The target was a YlxR domain-containing protein from Campylobacterota, possibly a single domain of it, and the binder was an antibody Fv.

Target sequence: MCIICRSRHPQKSLIRLKQNGKEVIAFNGMGRSFYLCRNCVNDKKKLKGLAKRFKQDLEQLARLLGTLA

Starting design: VH: EVQLQQSGPELVKPGASVKISCKASGYLFSISELNWVKQSPEKSLEWIGEMHILIVTPTYNQNFKAKATLTVDQSSSTAYMQLKSLTSEDSAVYYCARTSDNPKRFDLFDFDVWGTGTTVTVSS VL: DIQMTQSPASLSASVGATVTITCRTSENVDDDLAWYQQRQGKSPQLLVYAADKLEDGVPSRFSGSGSGTQYSLKINSLQSEDVARYYCQHSDYYLTTFGGGTQLEIK

The predicted pose of the binder on its target:
Amino acid sequence: MCIICRSRHPQKSLIRLKQNGKEVIAFNGMGRSFYLCRNCVNDKKKLKGLAKRFKQDLEQLARLLGTLA
Amino acid sequence: EVQLQQSGPELVKPGASVKISCKASGYLFSISELNWVKQSPEKSLEWIGEMHILIVTPTYNQNFKAKATLTVDQSSSTAYMQLKSLTSEDSAVYYCARTSDNPKRFDLFDFDVWGTGTTVTVSS
Amino acid sequence: DIQMTQSPASLSASVGATVTITCRTSENVDDDLAWYQQRQGKSPQLLVYAADKLEDGVPSRFSGSGSGTQYSLKINSLQSEDVARYYCQHSDYYLTTFGGGTQLEIK
């Protein structure tokens, strides 16, 4: 389930992330994870909201999500 | 129905601590953000801070860093605020409030649901 | 920090009147401004978000407007149930600030 839109999506279409200290990173197999769908990742307002809610730099978060697309 | 049910009123002595609860129901608590607000007897509203529940990380208004501690129990869908070293200036109604999590306004941080309120009275 | 100045501090008007409450911000808030109603003895309730968007279930006689550093809440066809205290709010997620509030009464 995408944490932004709360919609269910095919598992292979979801981006899986985790918080590691102050940084959002790709899921590394351990700890609590969360998921984003591609539609939400490509929405500029939702990405801005996500960056603020996770206290991440927007450009850094966008670069991370670009490598996982 | 989304609800935020707060613990009942507190009558406490100066110097004591109090812990207020806010139990959530009717929505996905674990991926939400919850705020705390003080309403003075003069009816001013002051934001105390927020809890990012998914990552268990609080953010505080600088004016409340020495006064308030925010915690959460995800298994019971309950957020807590502890107020310490109470004085008469801490006598107020305290609210929890949810940051809007509507996907259509995910970049906005208005409070769309408010708790029932908890009155704290610090006796002289 | 952003300062939020509401005016008037109190307001008295007749049923059926149109009233306007204003909120001035110390800097541009880019329409990230909300309005809340608090009836006596009750919790606040969201009326307006994003300066001019009406929350679901709020009567259409309420409307928000403004931009930059000046915002308004307008109540058309005032009803007796609109007796309440009204607050504006700005939040950038890191800091949330409320206006001082406006007490509305029926005369």
């Amino acid at each position: 389930m995408c944490i932004i839109c709360r919609s269910r999506h095919p598992q292979k279409s979801l981006i899986r992330l985790k918080q590691n200290g102050k940084e959002v990173i790709a899921f590394n197999g351990m700890g609590r994870s969360f998921y984003l769908c591609r539609n939400c990742v490509n929405d500029k307002k939702k990405l801005k909201g996500l960056a603020k809610r996770f206290k991440q730099d927007l450009e850094q978060l966008a670069r991370l999500l670009g490598t996982l697309a | 129905e989304v609800q935020l049910q707060q613990s009942g009123p507190e009558l406490v002595k100066p110097g004591a601590s109090v812990k207020i609860s806010c139990k959530a129901s009717g929505y996905l608590f674990s991926i939400s953000e919850l705020n705390w607000v003080k309403q003075s007897p003069e009816k001013s509203l002051e934001w105390i801070g927020e809890m990012h529940i998914l990552i268990v990380t609080p953010t505080y208004n600088q004016n409340f860093k020495a006064k308030a501690t925010l915690t959460v129990d995800q298994s019971s869908s309950t957020a807590y605020m502890q107020l310490k070293s109470l004085t008469s200036e801490d006598s107020a109604v305290y609210y929890c409030a949810r940051t809007s999590d509507n996907p259509k306004r995910f970049d906005l941080f208005d409070f769309d649901v408010w708790g029932t309120g908890t009155t704290v009275t610090v006796s002289s | 920090d952003i300062q939020m100045t509401q005016s008037p501090a109190s307001l008295s008007a007749s049923v059926g009147a149109t009233v306007t409450i204003t909120c001035r911000t110390s800097e541009n808030v880019d329409d990230d401004l909300a309005w809340y109603q608090q009836r006596q003895g009750k919790s606040p309730q969201l009326l307006v978000y994003a300066a001019d968007k009406l929350e679901d279930g709020v009567p259409s006689r309420f409307s928000g407007s403004g931009s930059g550093t000046q915002y308004s809440l307008k109540i058309n066809s005032l009803q007796s149930e609109d007796v309440a205290r009204y607050y504006c709010q700005h939040s950038d997620y890191y800091l949330t600030t409320f206006g001082g509030g406006t007490q509305l009464e029926i005369k």

The site combined a lysine-rich helical stretch (K45, K46, G49, L50, K52, R53, F54), strand residues Q19 and F34, and loop residues M1, I3 to R6, R32 and K55. Target residues have no prefix, while H: and L: mark the binder's heavy and light chains, each numbered sequentially. All structures and outcomes here were computed, and no affinity was measured.

## Candidate 1

H:I31L + H:D101G + H:F109W was expected to be a weaker binder than the starting design and was dropped. H:L31 kept the packing on I3 and R6, and H:W109 that on K52 and R53. Glycine, however, removed the CDR-H3 salt bridge to R6. That loss may have outweighed new polar contacts with R6, K52 and K55, though no replacement was tested alone.

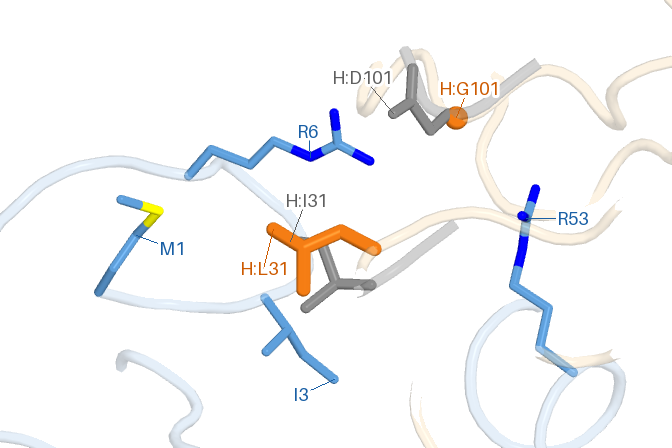
H:I31L and H:D101G near M1, I3, R6 and R53, with old side chains gray, new ones orange and target residues blue. Only one of the repeated predictions is pictured each time, with dashes for its possible hydrogen bonds; the text counts only contacts that most of the models share.

## Candidate 2

H:F109L gave a stronger predicted binder and became the working design. Leucine lay against K52 and R53 in CDR-H3, as phenylalanine had. K52 gained a salt bridge with L:D32 and a backbone hydrogen bond with H:D107, while H:T59 lost its hydrogen bond to K55. The smaller side chain may have fitted better, since the K52 gains had also appeared in candidate 1 and could not be the whole explanation.

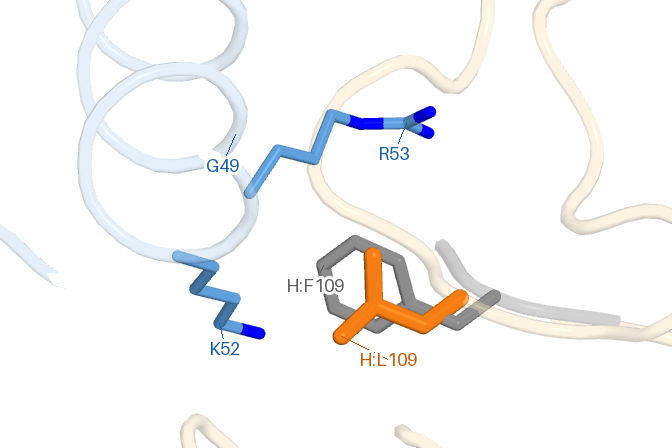
H:F109L beside G49, K52 and R53.

## Candidate 3

With H:S100Q + H:F106Y + L:Y93D, a stronger binder was expected, and all three were carried into the working design. H:Q100 retained the backbone hydrogen bond to R53, and H:Y106 covered the same I4, K46, G49, L50 and R53 surface as phenylalanine. In CDR-L3, L:D93 left A51 but stayed with K52 and K55, where negative charge plausibly suited the lysines. H:L28 and H:P103 gained packing on R6. No single replacement could be credited.

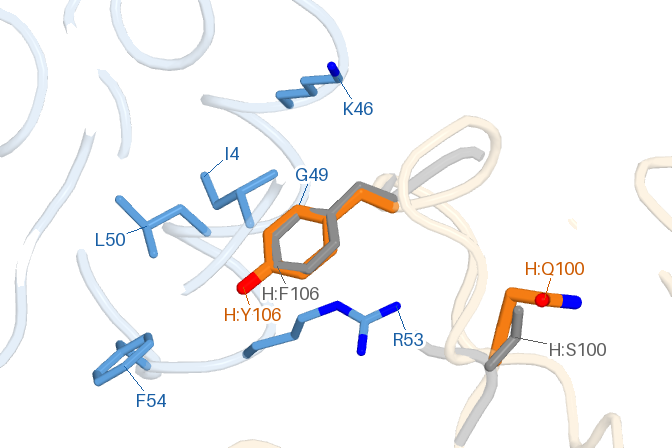
H:F106Y and H:S100Q with I4, K46, G49, L50, R53 and F54.

## Candidate 4

H:I55M + H:D107T + L:Y94T was expected to be a much weaker binder and was discarded. Methionine preserved the CDR-H2 contacts with Q19 and F54. H:T107 added K48 and G49 to its contact with K45, but gave up a negative charge among lysines. L:T94 lost tyrosine's hold on K55, and several R6 contacts disappeared. Lost charge and lost aromatic packing were both plausible causes.

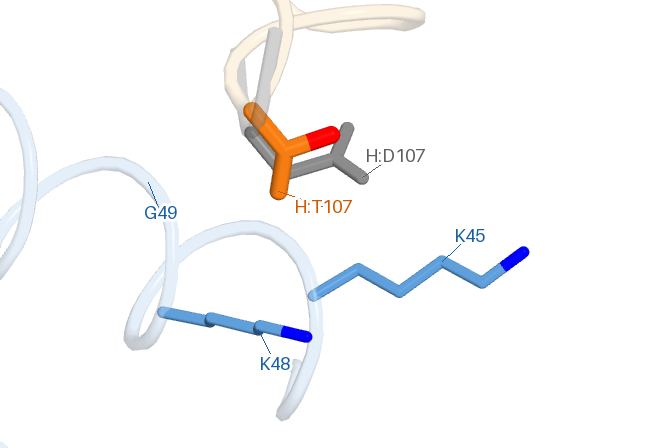
H:D107T beside K45, K48 and G49.

## Candidate 5

H:L54D alone made a much weaker predicted binder, so leucine stayed. This CDR-H2 residue had rested on I3, F34 and F54, and with aspartate the complex could not be modelled reliably. Placing a carboxylate against that hydrophobic patch probably cost both packing and hydration, despite the basic residues elsewhere in the site.

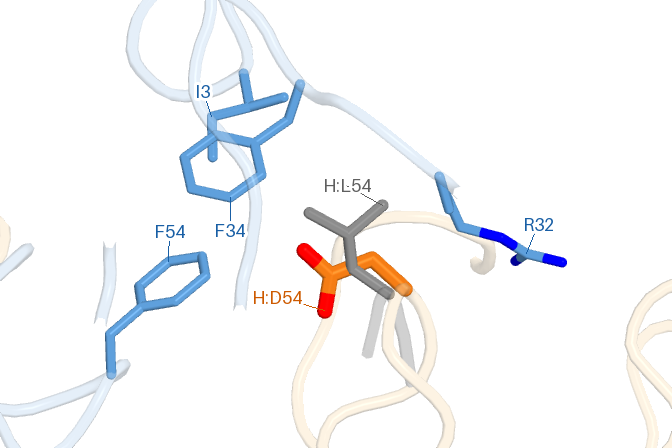
H:L54D laid onto the earlier design's pose, with I3, R32, F34 and F54.

## Candidate 6

A much weaker binder was expected from H:I55F + H:Y106N + L:Y94F, which was set aside. H:F55 reached F34 as well as Q19 and F54, and L:F94 still met K55. H:N106 hydrogen-bonded to the K46 backbone but abandoned the ring's packing on I4, L50 and R53. The new bond was probably poor compensation for that broad surface, although the other replacements may have contributed.

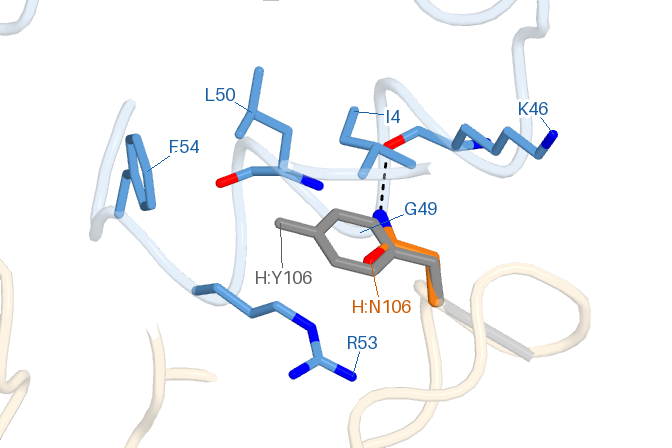
H:Y106N among I4, K46, G49, L50, R53 and F54.

## Candidate 7

H:L28I + H:Y106G + H:D107G was expected to be a far weaker binder and was not kept. H:L28, in CDR-H1, had touched M1 and R6, while H:Y106 and H:D107 had lain along the helix. No dependable binding geometry emerged. Adjacent glycines would have stripped away both ring and charge, and may have loosened CDR-H3.

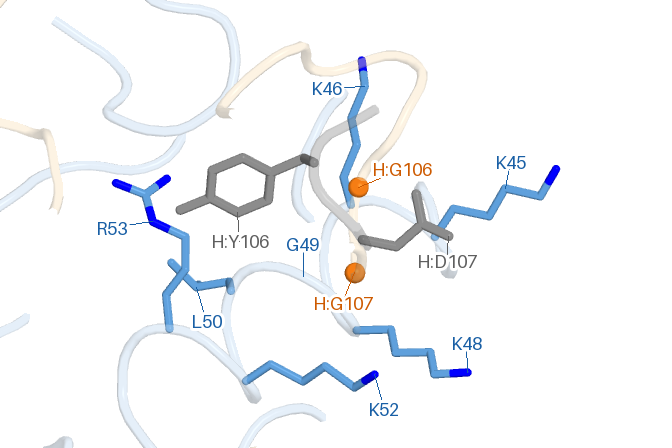
H:Y106G and H:D107G along K45, K46, G49, L50, K52 and R53.

## Candidate 8

H:E33Q left predicted binding about the same, and glutamate was retained. In CDR-H1, the salt bridge to R53 became a neutral hydrogen bond with packing preserved, while H:H52 lost its bond to the R53 backbone. A polar partner of similar length apparently sufficed here.

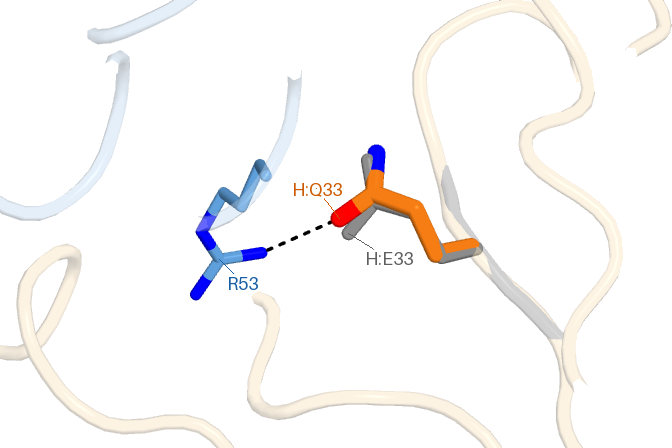
H:E33Q next to R53.

## Candidate 9

For H:L54V + H:Y106K + H:L109P, the expectation was a much weaker binder, and the working design stood. The placement of the Fv became uncertain, so new contacts could not be assigned. Valine may have fallen short of I3 and F34, lysine brought positive charge to a basic helix, and proline could have distorted the loop beside K52 and R53.

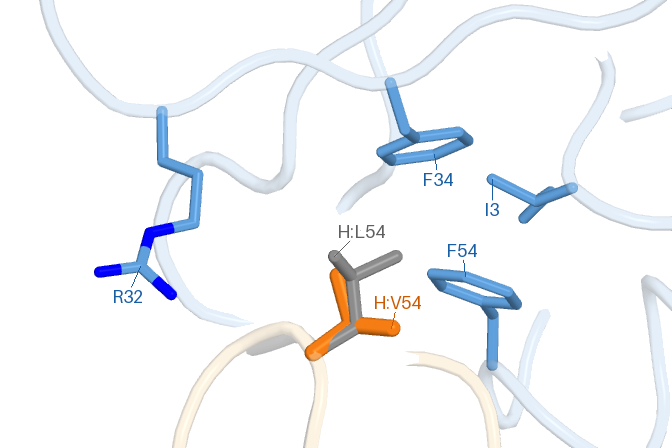
H:L54V superimposed on the earlier design's pose, near I3, R32, F34 and F54.

## Candidate 10

H:P103L + H:L109E + L:Y94Q was dropped as a much weaker predicted binder, again without a trustworthy model of the complex. H:P103 had fitted against I4, C5 and R6 and may have shaped CDR-H3. The other replacements put polar groups where leucine and tyrosine had packed on K52, R53 and K55. Their separate effects were unresolved.

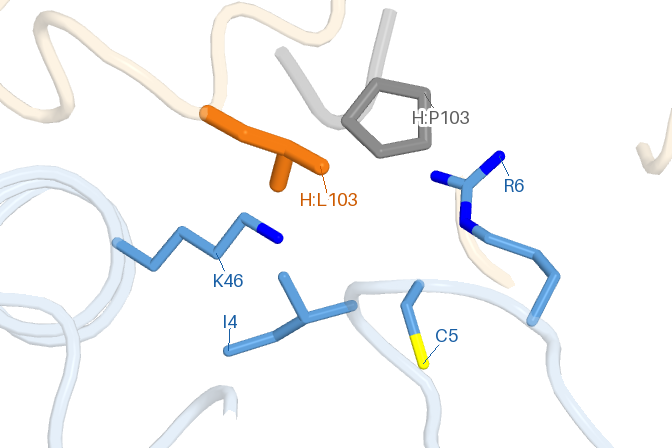
H:P103L placed on the earlier design's pose, with I4, C5, R6 and K46.

## Candidate 11

H:Q100V was expected to be a comparable binder, and glutamine remained. Valine preserved the backbone hydrogen bond to R53, consistent with a contact that needed no particular side chain. H:D101 lost its backbone bond to R6 and H:P103 its packing there, at little apparent cost.

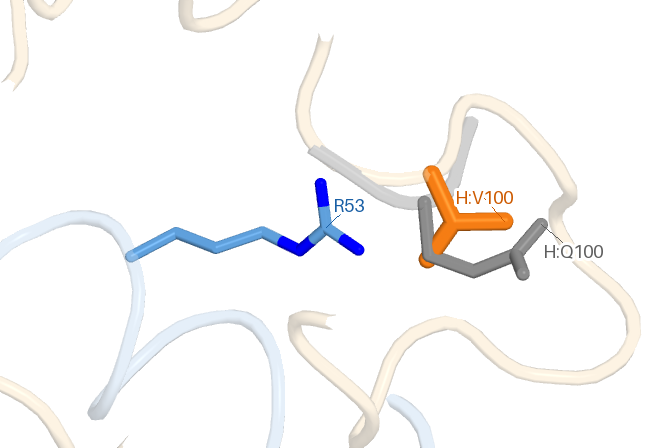
H:Q100V near R53.

## Candidate 12

H:L54P + H:T99I + H:L108F was expected to be a weaker binder and went no further. Proline kept F54 but lost I3 and F34, and framework residue H:Q74 lost its hydrogen bond to R32. Position H:99 still only grazed R53, and H:F108 kept the backbone bond to it. Reduced coverage of the hydrophobic patch seemed the likeliest cause.

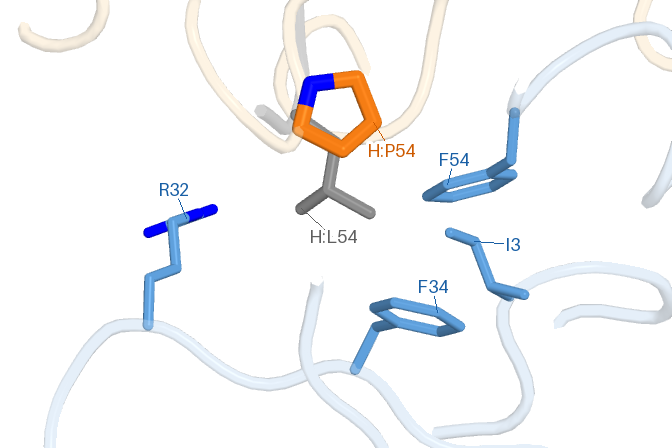
H:L54P facing I3, R32, F34 and F54.

## Candidate 13

Neither a stronger nor a weaker binder was expected from L:D93V, so aspartate stayed. Valine maintained the K52 contact and the backbone hydrogen bond to K55, and added packing on K55. Negative charge therefore appeared dispensable at this position.

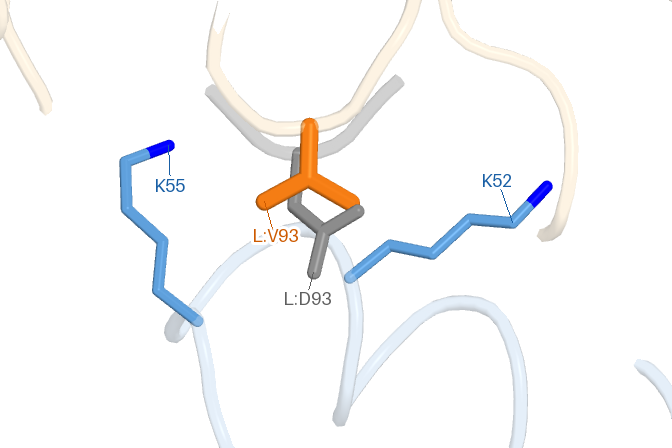
L:D93V with K52 and K55.

## Candidate 14

H:H52D + H:Q100S + H:L109F produced a much weaker predicted binder and was discarded. In CDR-H2, histidine had packed on F54 and bonded to the R53 backbone, whereas aspartate formed a salt bridge with R53 instead. H:F109 kept its contacts, but H:S100, H:Y106 and H:L108 all lost their backbone bonds to R53. Because H:S100 and H:F109 had coexisted with those bonds in the starting design, H:D52 was the likeliest disruptor, perhaps by drawing the arginine away.

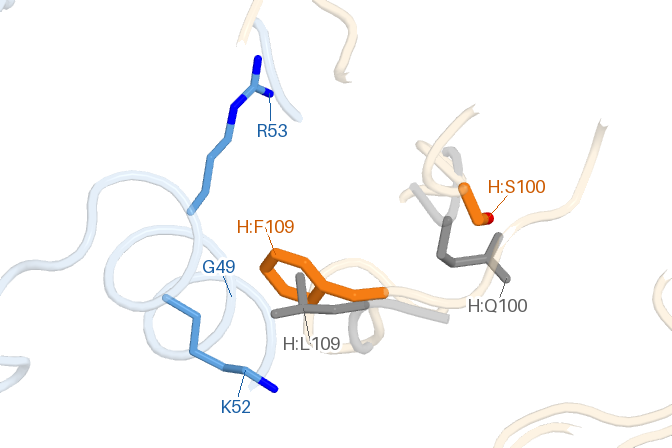
H:L109F and H:Q100S near G49, K52 and R53.

## Candidate 15

H:E33N + H:L54E + H:I55T was expected to be a far weaker binder and was not adopted. Its binding mode could not be established. Glutamate put charge on the I3, F34 and F54 patch, echoing H:L54D. Threonine offered Q19 and F54 less nonpolar surface than isoleucine, and asparagine may have been too short for R53.

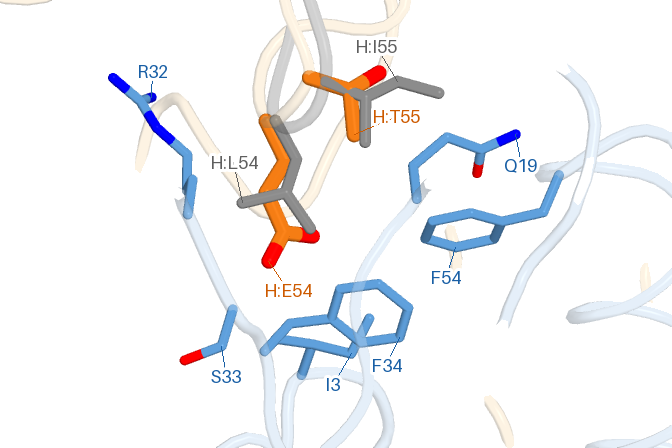
H:L54E and H:I55T overlaid on the earlier design's pose, with I3, Q19, R32, F34 and F54.

## Candidate 16

The combination H:I31G + H:Y106H + H:L109D yielded a much weaker predicted binder and was set aside. With no reliable arrangement of the complex, only the old contacts offered clues. Glycine removed the side chain that had met I3 and R6, histidine was smaller and more polar than the tyrosine on the helix, and aspartate replaced nonpolar packing on K52 and R53.

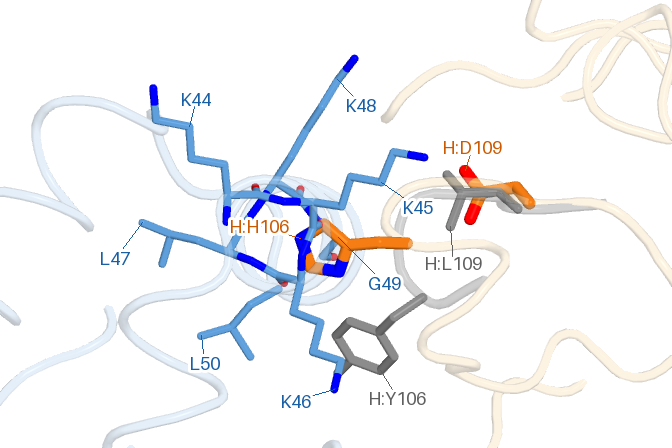
H:Y106H and H:L109D laid onto the earlier design's pose, along K45, K46, K48, G49 and L50.

## Candidate 17

H:L108I was expected to be an equivalent binder, and leucine was kept. Both residues engaged R53 through a backbone hydrogen bond, which probably explained why the change in branching mattered little.

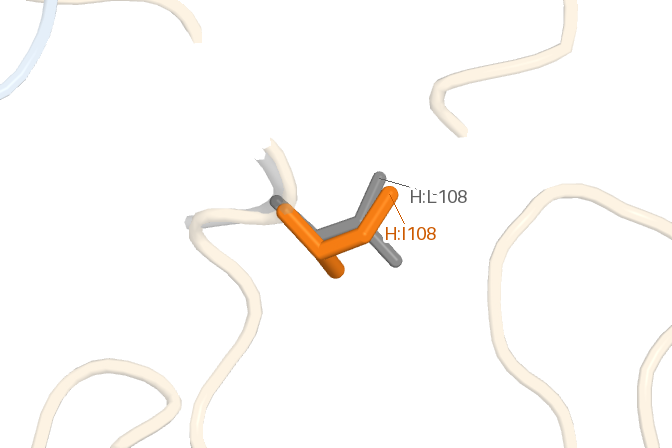
H:L108I, with no target residue close enough to be drawn.

## The final design and what the predictions favored

Candidate 3 was the best overall, carrying H:S100Q + H:F106Y + H:F109L + L:Y93D. Its interface was modelled with confidence, and it was expected to be a stronger binder than the starting design.

Final design: VH: EVQLQQSGPELVKPGASVKISCKASGYLFSISELNWVKQSPEKSLEWIGEMHILIVTPTYNQNFKAKATLTVDQSSSTAYMQLKSLTSEDSAVYYCARTQDNPKRYDLLDFDVWGTGTTVTVSS VL: DIQMTQSPASLSASVGATVTITCRTSENVDDDLAWYQQRQGKSPQLLVYAADKLEDGVPSRFSGSGSGTQYSLKINSLQSEDVARYYCQHSDDYLTTFGGGTQLEIK

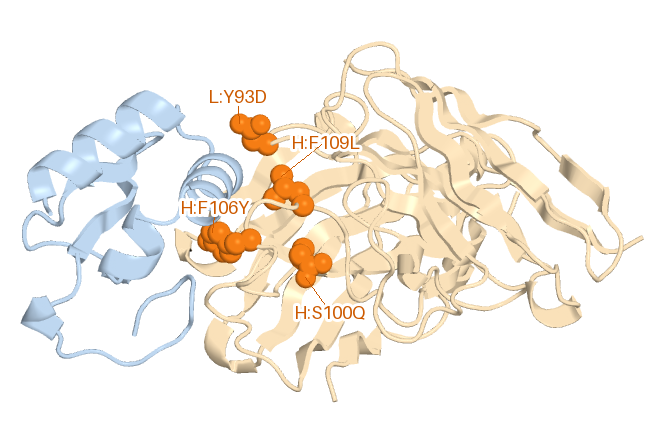
The whole final complex, with the target pale blue, the binder pale orange and side chains that differ from the start as orange spheres.

The predictions favored nonpolar packing within this basic site: leucine at H:54 on I3, F34 and F54, a large aromatic ring at H:106 across I4 and the helix, and leucine at H:109 against K52 and R53. R53 was the polar hub, held by H:H52, glutamate or glutamine at H:33, and backbone bonds from H:100, H:106 and H:108. Positions H:100, H:108 and L:93 tolerated the single replacements tried.

The best model also paired H:D101 with R6, L:D32 with K52 and H:E50 with K55. It kept H:I31 and H:P103 on the N-terminal loop, H:I55 on Q19 and F54, H:D107 by K45 and L:Y94 on K55, though none of these was tested alone.

The clearest thing to avoid was an acid at H:54. Grouped replacements also argued against shrinking H:54 or H:106, putting acids at H:52 or H:109, and introducing glycine at contact positions. Overall, the predictions favored keeping the hydrophobic contacts and the bonds around R53 over adding negative charge simply because the target was basic.